Biochemist: Which surface does this 72-residue minibinder cover on its target, PTS fructose transporter subunit IIA from a Gammaproteobacteria bacterium?

The target is: MDIESILVAERTFADIETTSKKRAIEKASDLISSVESGFNAQQLYNNLIAREKLGPTAIGNGIAIPHCRIACSSTIGSLFRLSSGIDFGALDDLPVRIMFVLLVPQHETADHLRTLAMLARKFESEMYRNGLLEAQDSRELFEMALVDNEEMLHPNVAS

The starting binder is: SQEEEFEERFERLAARYRAVDADEEATEEDFDEALQDVVDLLQARVLVERGDRGFPEYNPELRERRRRRQQQ

The predicted pose of the binder on its target:
Amino acid sequence: MDIESILVAERTFADIETTSKKRAIEKASDLISSVESGFNAQQLYNNLIAREKLGPTAIGNGIAIPHCRIACSSTIGSLFRLSSGIDFGALDDLPVRIMFVLLVPQHETADHLRTLAMLARKFESEMYRNGLLEAQDSRELFEMALVDNEEMLHPNVAS
Amino acid sequence: SQEEEFEERFERLAARYRAVDADEEATEEDFDEALQDVVDLLQARVLVERGDRGFPEYNPELRERRRRRQQQ
């Protein structure tokens, strides 16, 4: 599984202005439901917040992966760059600038774990994270999100 | 090595997650708790790579407290 299989440009948003974790998740819920006809914004918010109350979904390095199981036909990722750092309670004390919301079908439990591991592996790369933070707009953010590690080593090959 | 220790811990958590999936009585909270342990491990790896600390020990008392609060 790779990020290309779960992320599309229409679910990639740069420069999200927010002041708190709850507000960030609320905006993500609104934006996802505006693009995906199968979701209600209140339902998304309630599910994601219920998950967050169990413990923070920050994974370090300024990254959070809010996630939940929900009624949907396939795994859906949505990428948000926050205009300012938001406290997600990360162990490394870094505020979150990149939030990747992961929605997984209730019957796809093995995919949930594999997808989290894949995302964490990609976000481990400082070069990848810097590319996301330096993107000029939502379109470039999406393009940077799809760059694999090999392309980062040879940045002029893909263009 | 640190990578080998991470992989061993990840596989133990993955096995536990699969056991929750096989349990007909498992709740959504059981799935969320199992995934939170994975998220905690992912965060711990960041700190281990920086040299700040080793991988955390499993703490059943903290898990039991969290379970009790969620059952209220």

Structural biologist: Its first two helices cover a patch of helices, loops and strand, including the target's hydrophobic Ile59, Leu91 and Leu113 and charged Arg69, Asp92, Arg121 and Glu124. Every structure and binding outcome here is computed, and none is measured.

Biochemist: The first step is the binder mutation D21L. How should it rank against the start?

Structural biologist: Below it in predicted binding. The binder's Asp21, on helix 1, hydrogen-bonds to target Thr109. Leucine still touches that threonine but cannot make the bond, which probably explains the loss. The start remains the running best.

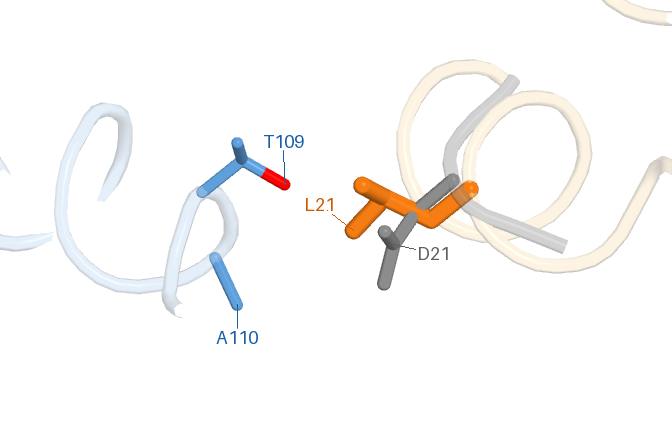
D21L beside target Thr109 and Ala110, with the old side chain gray, the new one orange and target residues blue. Dashes in these pictures mark polar contacts in a single prediction; the text follows the consensus of the predictions, so the two can differ.

Biochemist: How does predicted affinity change with V38S?

Structural biologist: It falls sharply. Val38, on binder helix 2, rests against target Leu113, and with serine the binder cannot be placed reliably. A small polar group is likely a poor substitute for that hydrophobic contact.

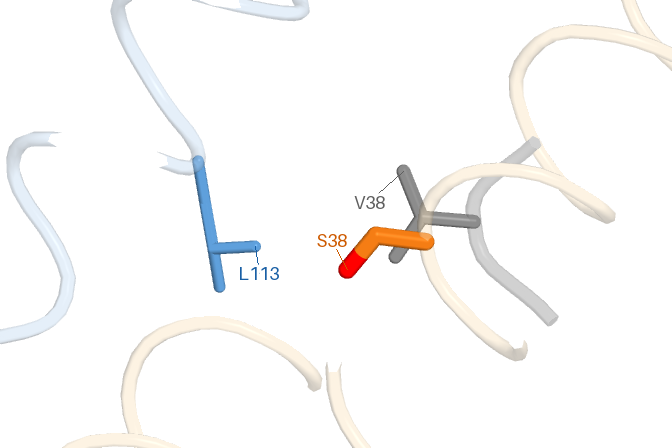
V38S with target Leu113.

Biochemist: True or false: R50K would cost some binding.

Structural biologist: False; predicted binding is retained. Arg50, on binder helix 2, only grazes target Asp92. Lysine forms a salt bridge with it, while binder Val46 loses contact with target Asn61. These changes may cancel, and arginine stays.

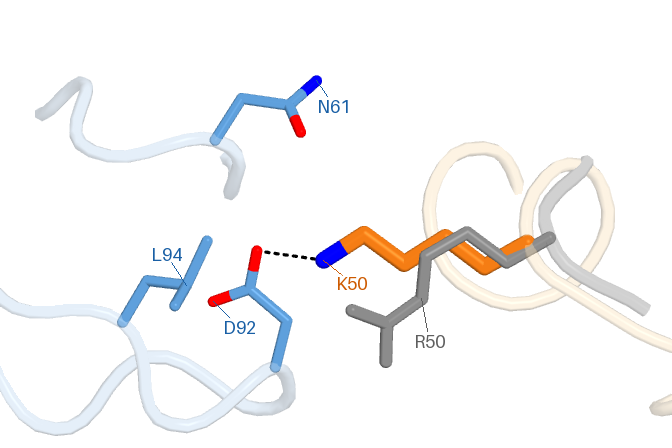
R50K with target Asn61, Asp92 and Leu94.

Biochemist: Would you expect E49L to help the binder engage?

Structural biologist: Yes, it is predicted to help. Glu49, on binder helix 2, puts a negative charge close to target Glu124. Leucine makes only glancing contact there, so the gain probably owes more to relieved repulsion than to new packing. E49L joins the running best.

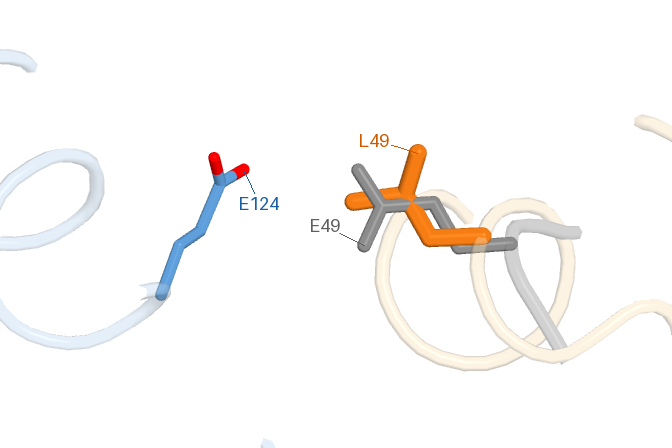
E49L with target Glu124.

Biochemist: Where does L47R rank against that new running best?

Structural biologist: Below it, by prediction. Leu47, on binder helix 2, lies against target Leu91 and Asp92. Arginine finds no lasting partner, even with that aspartate in the vicinity, so it appears to give up useful packing for nothing.

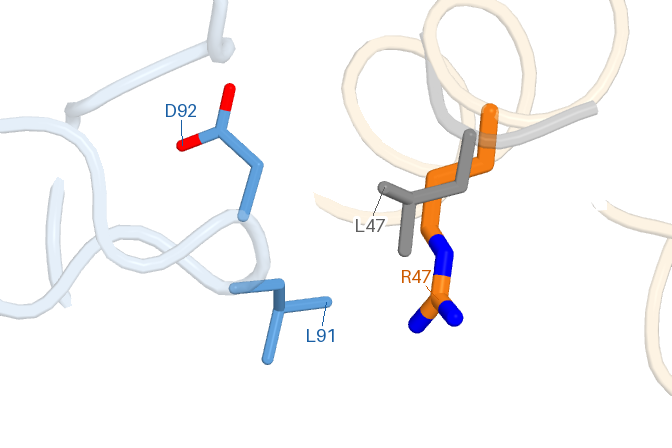
L47R with target Leu91 and Asp92.

Biochemist: Describe the change in predicted affinity from F10L.

Structural biologist: It holds steady. Phe10, on binder helix 1, sits against target Leu113 and Ala117, which the smaller leucine scarcely reaches. Binder Asp32 also loses contact with target Leu54. The contacts don't explain why this costs so little. With no gain, phenylalanine stays.

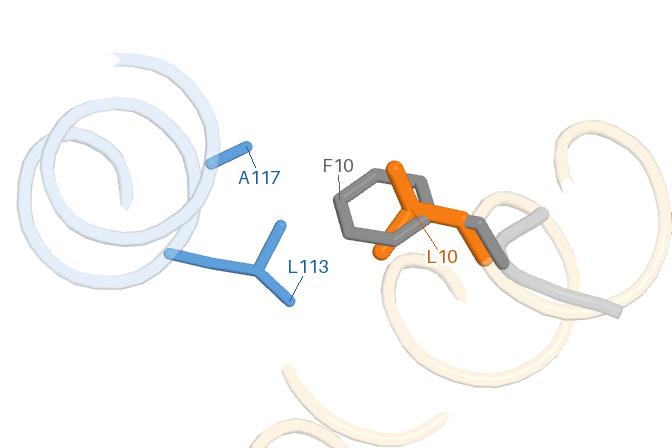
F10L with target Leu113 and Ala117.

Biochemist: True or false: R50P would weaken binding.

Structural biologist: True, and the predicted loss is large. The binder's Arg50 only brushes target Asp92, yet the proline variant has no dependable bound arrangement. Since lysine is tolerated, the likely cause is the backbone: proline lacks the amide hydrogen used in helical bonding and may distort helix 2.

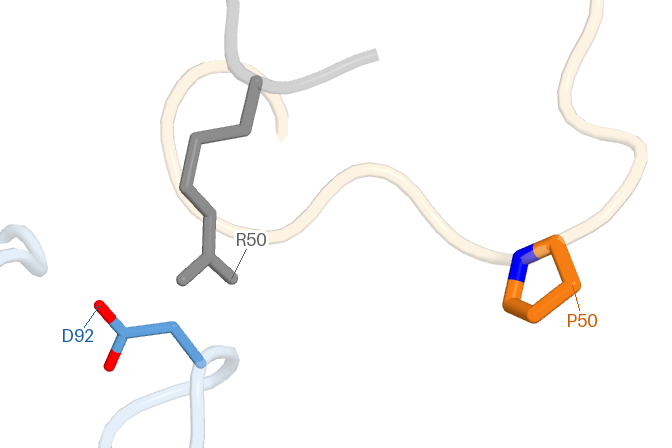
R50P, laid onto the earlier design's pose, with target Asp92.

Biochemist: Should F31D help engagement?

Structural biologist: No, it is expected to hinder it. Phe31, on binder helix 2, leans against target Arg69. Aspartate makes a salt bridge instead, and the binder's Tyr17 and Asp21 gain a hydrogen bond and a salt bridge to that arginine, while its Glu28 loses a bridge there. The new polar contacts apparently don't repay the loss of the ring and the original pairing.

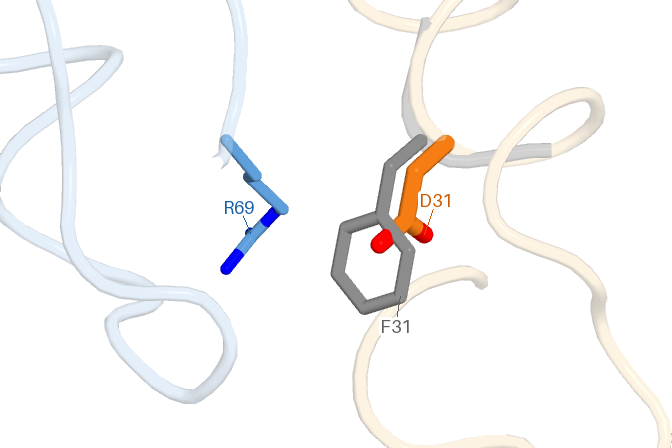
F31D with target Arg69.

Biochemist: How should A14V rank against the running best?

Structural biologist: Above it in predicted binding. Ala14, on binder helix 1, hardly reaches target Leu113, whereas valine packs against it. The binder's Phe6 also gains contact with target Arg121, and its Phe10 and Glu11 engage target Arg114, by packing and a salt bridge respectively. Binder Asp21 and Val46 lose their contacts with target Thr109 and Asn61. Filling a small hydrophobic gap plausibly seats helix 1 better. A14V is carried forward alongside E49L.

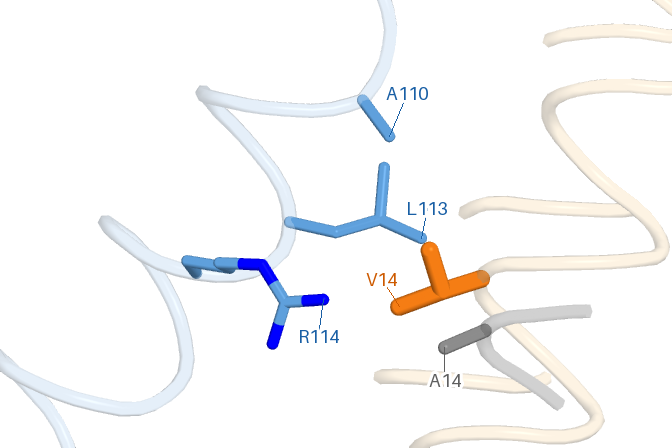
A14V with target Ala110, Leu113 and Arg114.

Biochemist: What happens to predicted affinity with Q43K?

Structural biologist: It falls. Gln43, on binder helix 2, hydrogen-bonds to the backbone of target Ala58 and Leu91. Lysine still touches target Ile59 and Leu91, but bonds to the target's Pro56 backbone instead, and binder Gln36 loses its own bond there. Binder Asp32 and Glu33 also part from target Arg51 and Leu54. An amide can both donate and accept hydrogen bonds, which probably suits these loops better than lysine, solely a donor.

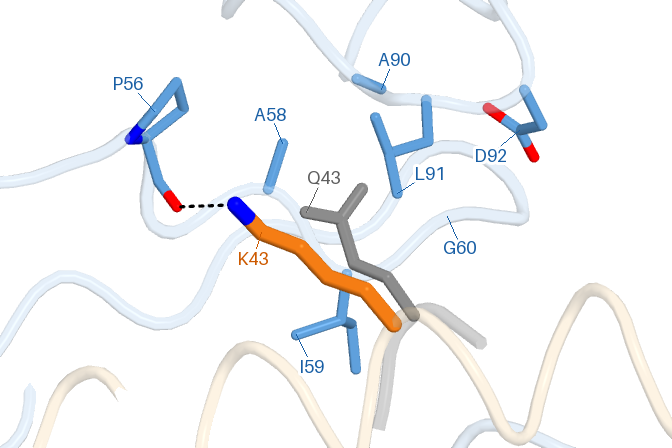
Q43K with target residues including Pro56, Ala58, Ile59 and Leu91.

Biochemist: True or false: E28L would give up some binding.

Structural biologist: True, modelled binding is weaker. Glu28, on binder helix 2, forms a salt bridge with target Arg69, while leucine has no consistent partner. The binder's nearby Phe31, Asp32 and Glu33 lose packing too. New contacts from its Tyr17, Leu42 and Gln43 don't seem to compensate, suggesting that the bridge helps hold this end of the helix down.

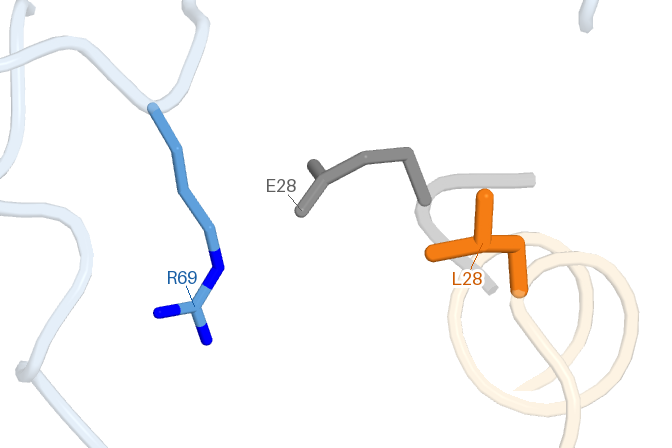
E28L with target Arg69.

Biochemist: Would you expect L42K to help?

Structural biologist: No, it is predicted to hinder engagement severely. Leu42, on binder helix 2, nestles among target Ile59, Leu116 and Ala120, and lysine keeps only the alanine contact. The binder gains contacts at target Thr109, but helix 1 loses some with target Arg121 and Leu113. Putting a charge into this hydrophobic patch is probably the main cost.

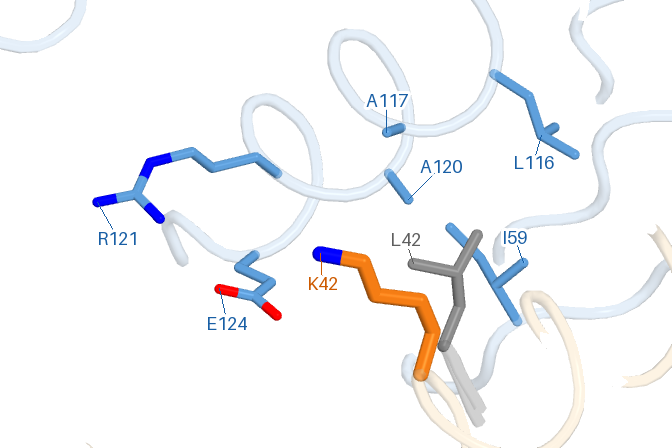
L42K with target residues including Ile59, Leu116 and Ala120.

Biochemist: Where would you place D32P against the running best?

Structural biologist: Far below it in the predictions. Asp32, on binder helix 2, touches target Arg51. Proline touches target Leu54 instead, which binder Glu33 no longer reaches. Binder Phe6 also leaves target Arg121, while binder Val14 meets target Arg114. Those exchanges hardly explain so large a drop, so I suspect proline disturbs the helix.

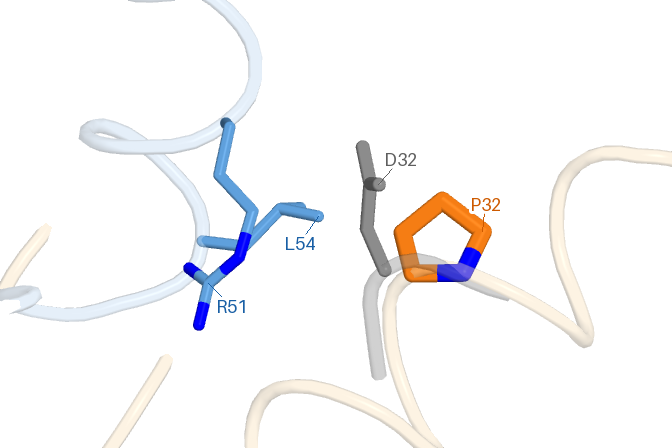
D32P with target Arg51 and Leu54.

Biochemist: What does Q70R do to predicted affinity?

Structural biologist: It stays about the same. Gln70, on binder helix 3, just skims target Lys53 and Leu54. Arginine settles against that leucine, but a contact so near the chain's end may be too peripheral to matter. The mutation is not kept.

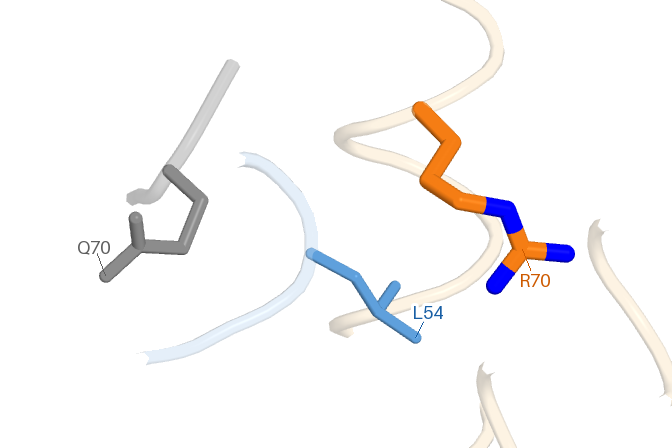
Q70R with target Leu54, the old binder laid onto the new pose.

Biochemist: True or false: Q70V would cost binding.

Structural biologist: False; binding is expected to hold. Valine gives up the faint contacts of binder Gln70, and binder Phe6 loses target Arg121. With glutamine, arginine and valine faring alike, this position seems to contribute little. The running best is unchanged.

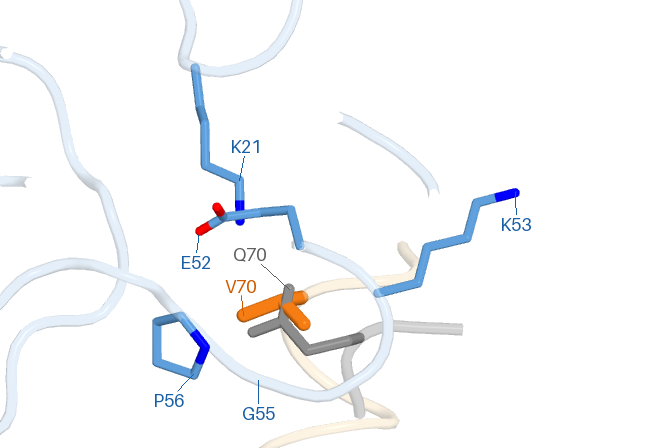
Q70V with target residues including Glu52 and Lys53, the old binder laid onto the new pose.

Biochemist: Is Y17R likely to help the binder engage?

Structural biologist: No, predicted engagement is much worse. Tyr17, on binder helix 1, fits against target Thr109, Ala110, His112 and Leu113, and hydrogen-bonds to the histidine. Arginine keeps that bond, but loses packing on the threonine and histidine and brings a positive charge near target Arg69. Other contacts rearrange, with binder Leu35 leaving target Leu113. Repulsion and the missing ring probably both contribute.

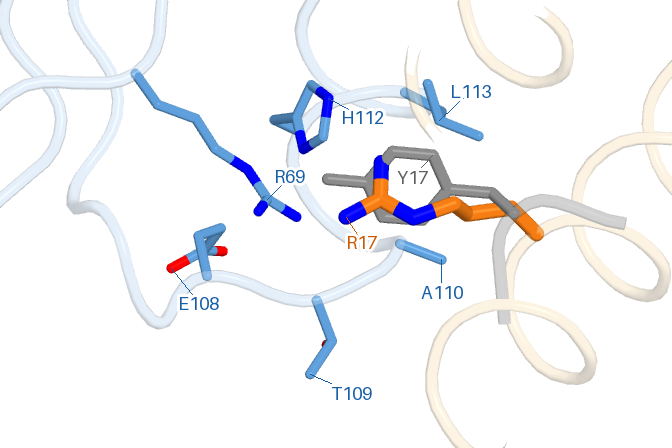
Y17R with target residues including Arg69, Thr109, Ala110, His112 and Leu113.

Biochemist: How does R50E rank against the running best?

Structural biologist: Below it in computed binding. By this step, binder Arg50 hydrogen-bonds to target Asn61 and forms a salt bridge with target Asp92. Glutamate loses both and sets its negative charge beside the aspartate. Together with the earlier lysine and proline results, that suggests a preference for a positive residue compatible with a helix.

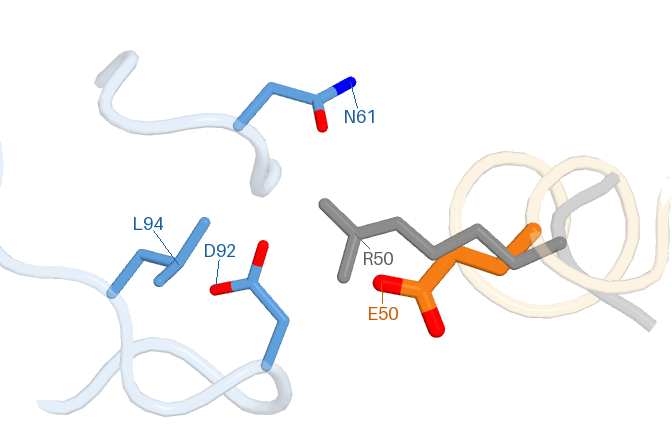
R50E with target Asn61, Asp92 and Leu94.

Biochemist: Which design comes out best overall?

Structural biologist: The one carrying E49L and A14V. Its predicted binding ranks far above the start, and its interface is modelled with confidence.

Its sequence is: SQEEEFEERFERLVARYRAVDADEEATEEDFDEALQDVVDLLQARVLVLRGDRGFPEYNPELRERRRRRQQQ

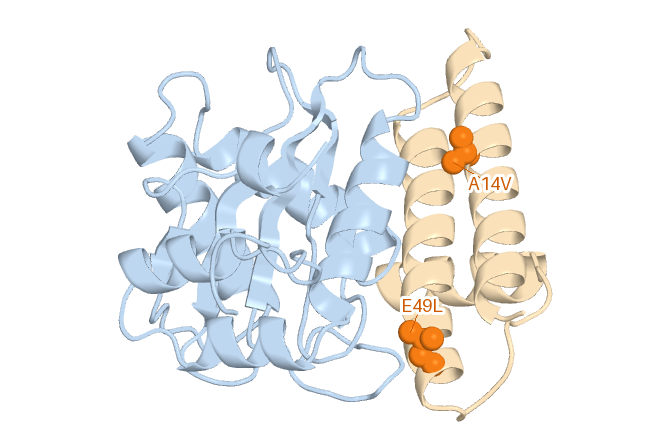
The whole final complex, with the target pale blue, the binder pale orange and the side chains changed by A14V and E49L as orange spheres.

Biochemist: So what does this target want from a binder?

Structural biologist: The predictions favor hydrophobic packing from helices 1 and 2. That means binder Val14 and Val38 against target Leu113, binder Leu42 among target Ile59, Leu116 and Ala120, and binder Leu47 on target Leu91. Aromatic rings at binder positions 17 and 31 fare better than the charged replacements tried.

Around that packing, they favor matched polar groups: binder Gln43 for the target's loop backbone, an acid at binder position 28 for target Arg69, a positive residue at binder position 50 for target Asp92, and uncharged leucine at binder position 49 beside target Glu124. Aspartate also beats leucine at binder position 21 in the starting design. The binder's position 70 is permissive, and its position 10 accepts leucine.

They argue against polar or charged side chains at the hydrophobic contacts, proline in helix 2, and new like charges facing the target. An added salt bridge is no guarantee of better predicted binding, especially when it displaces good packing.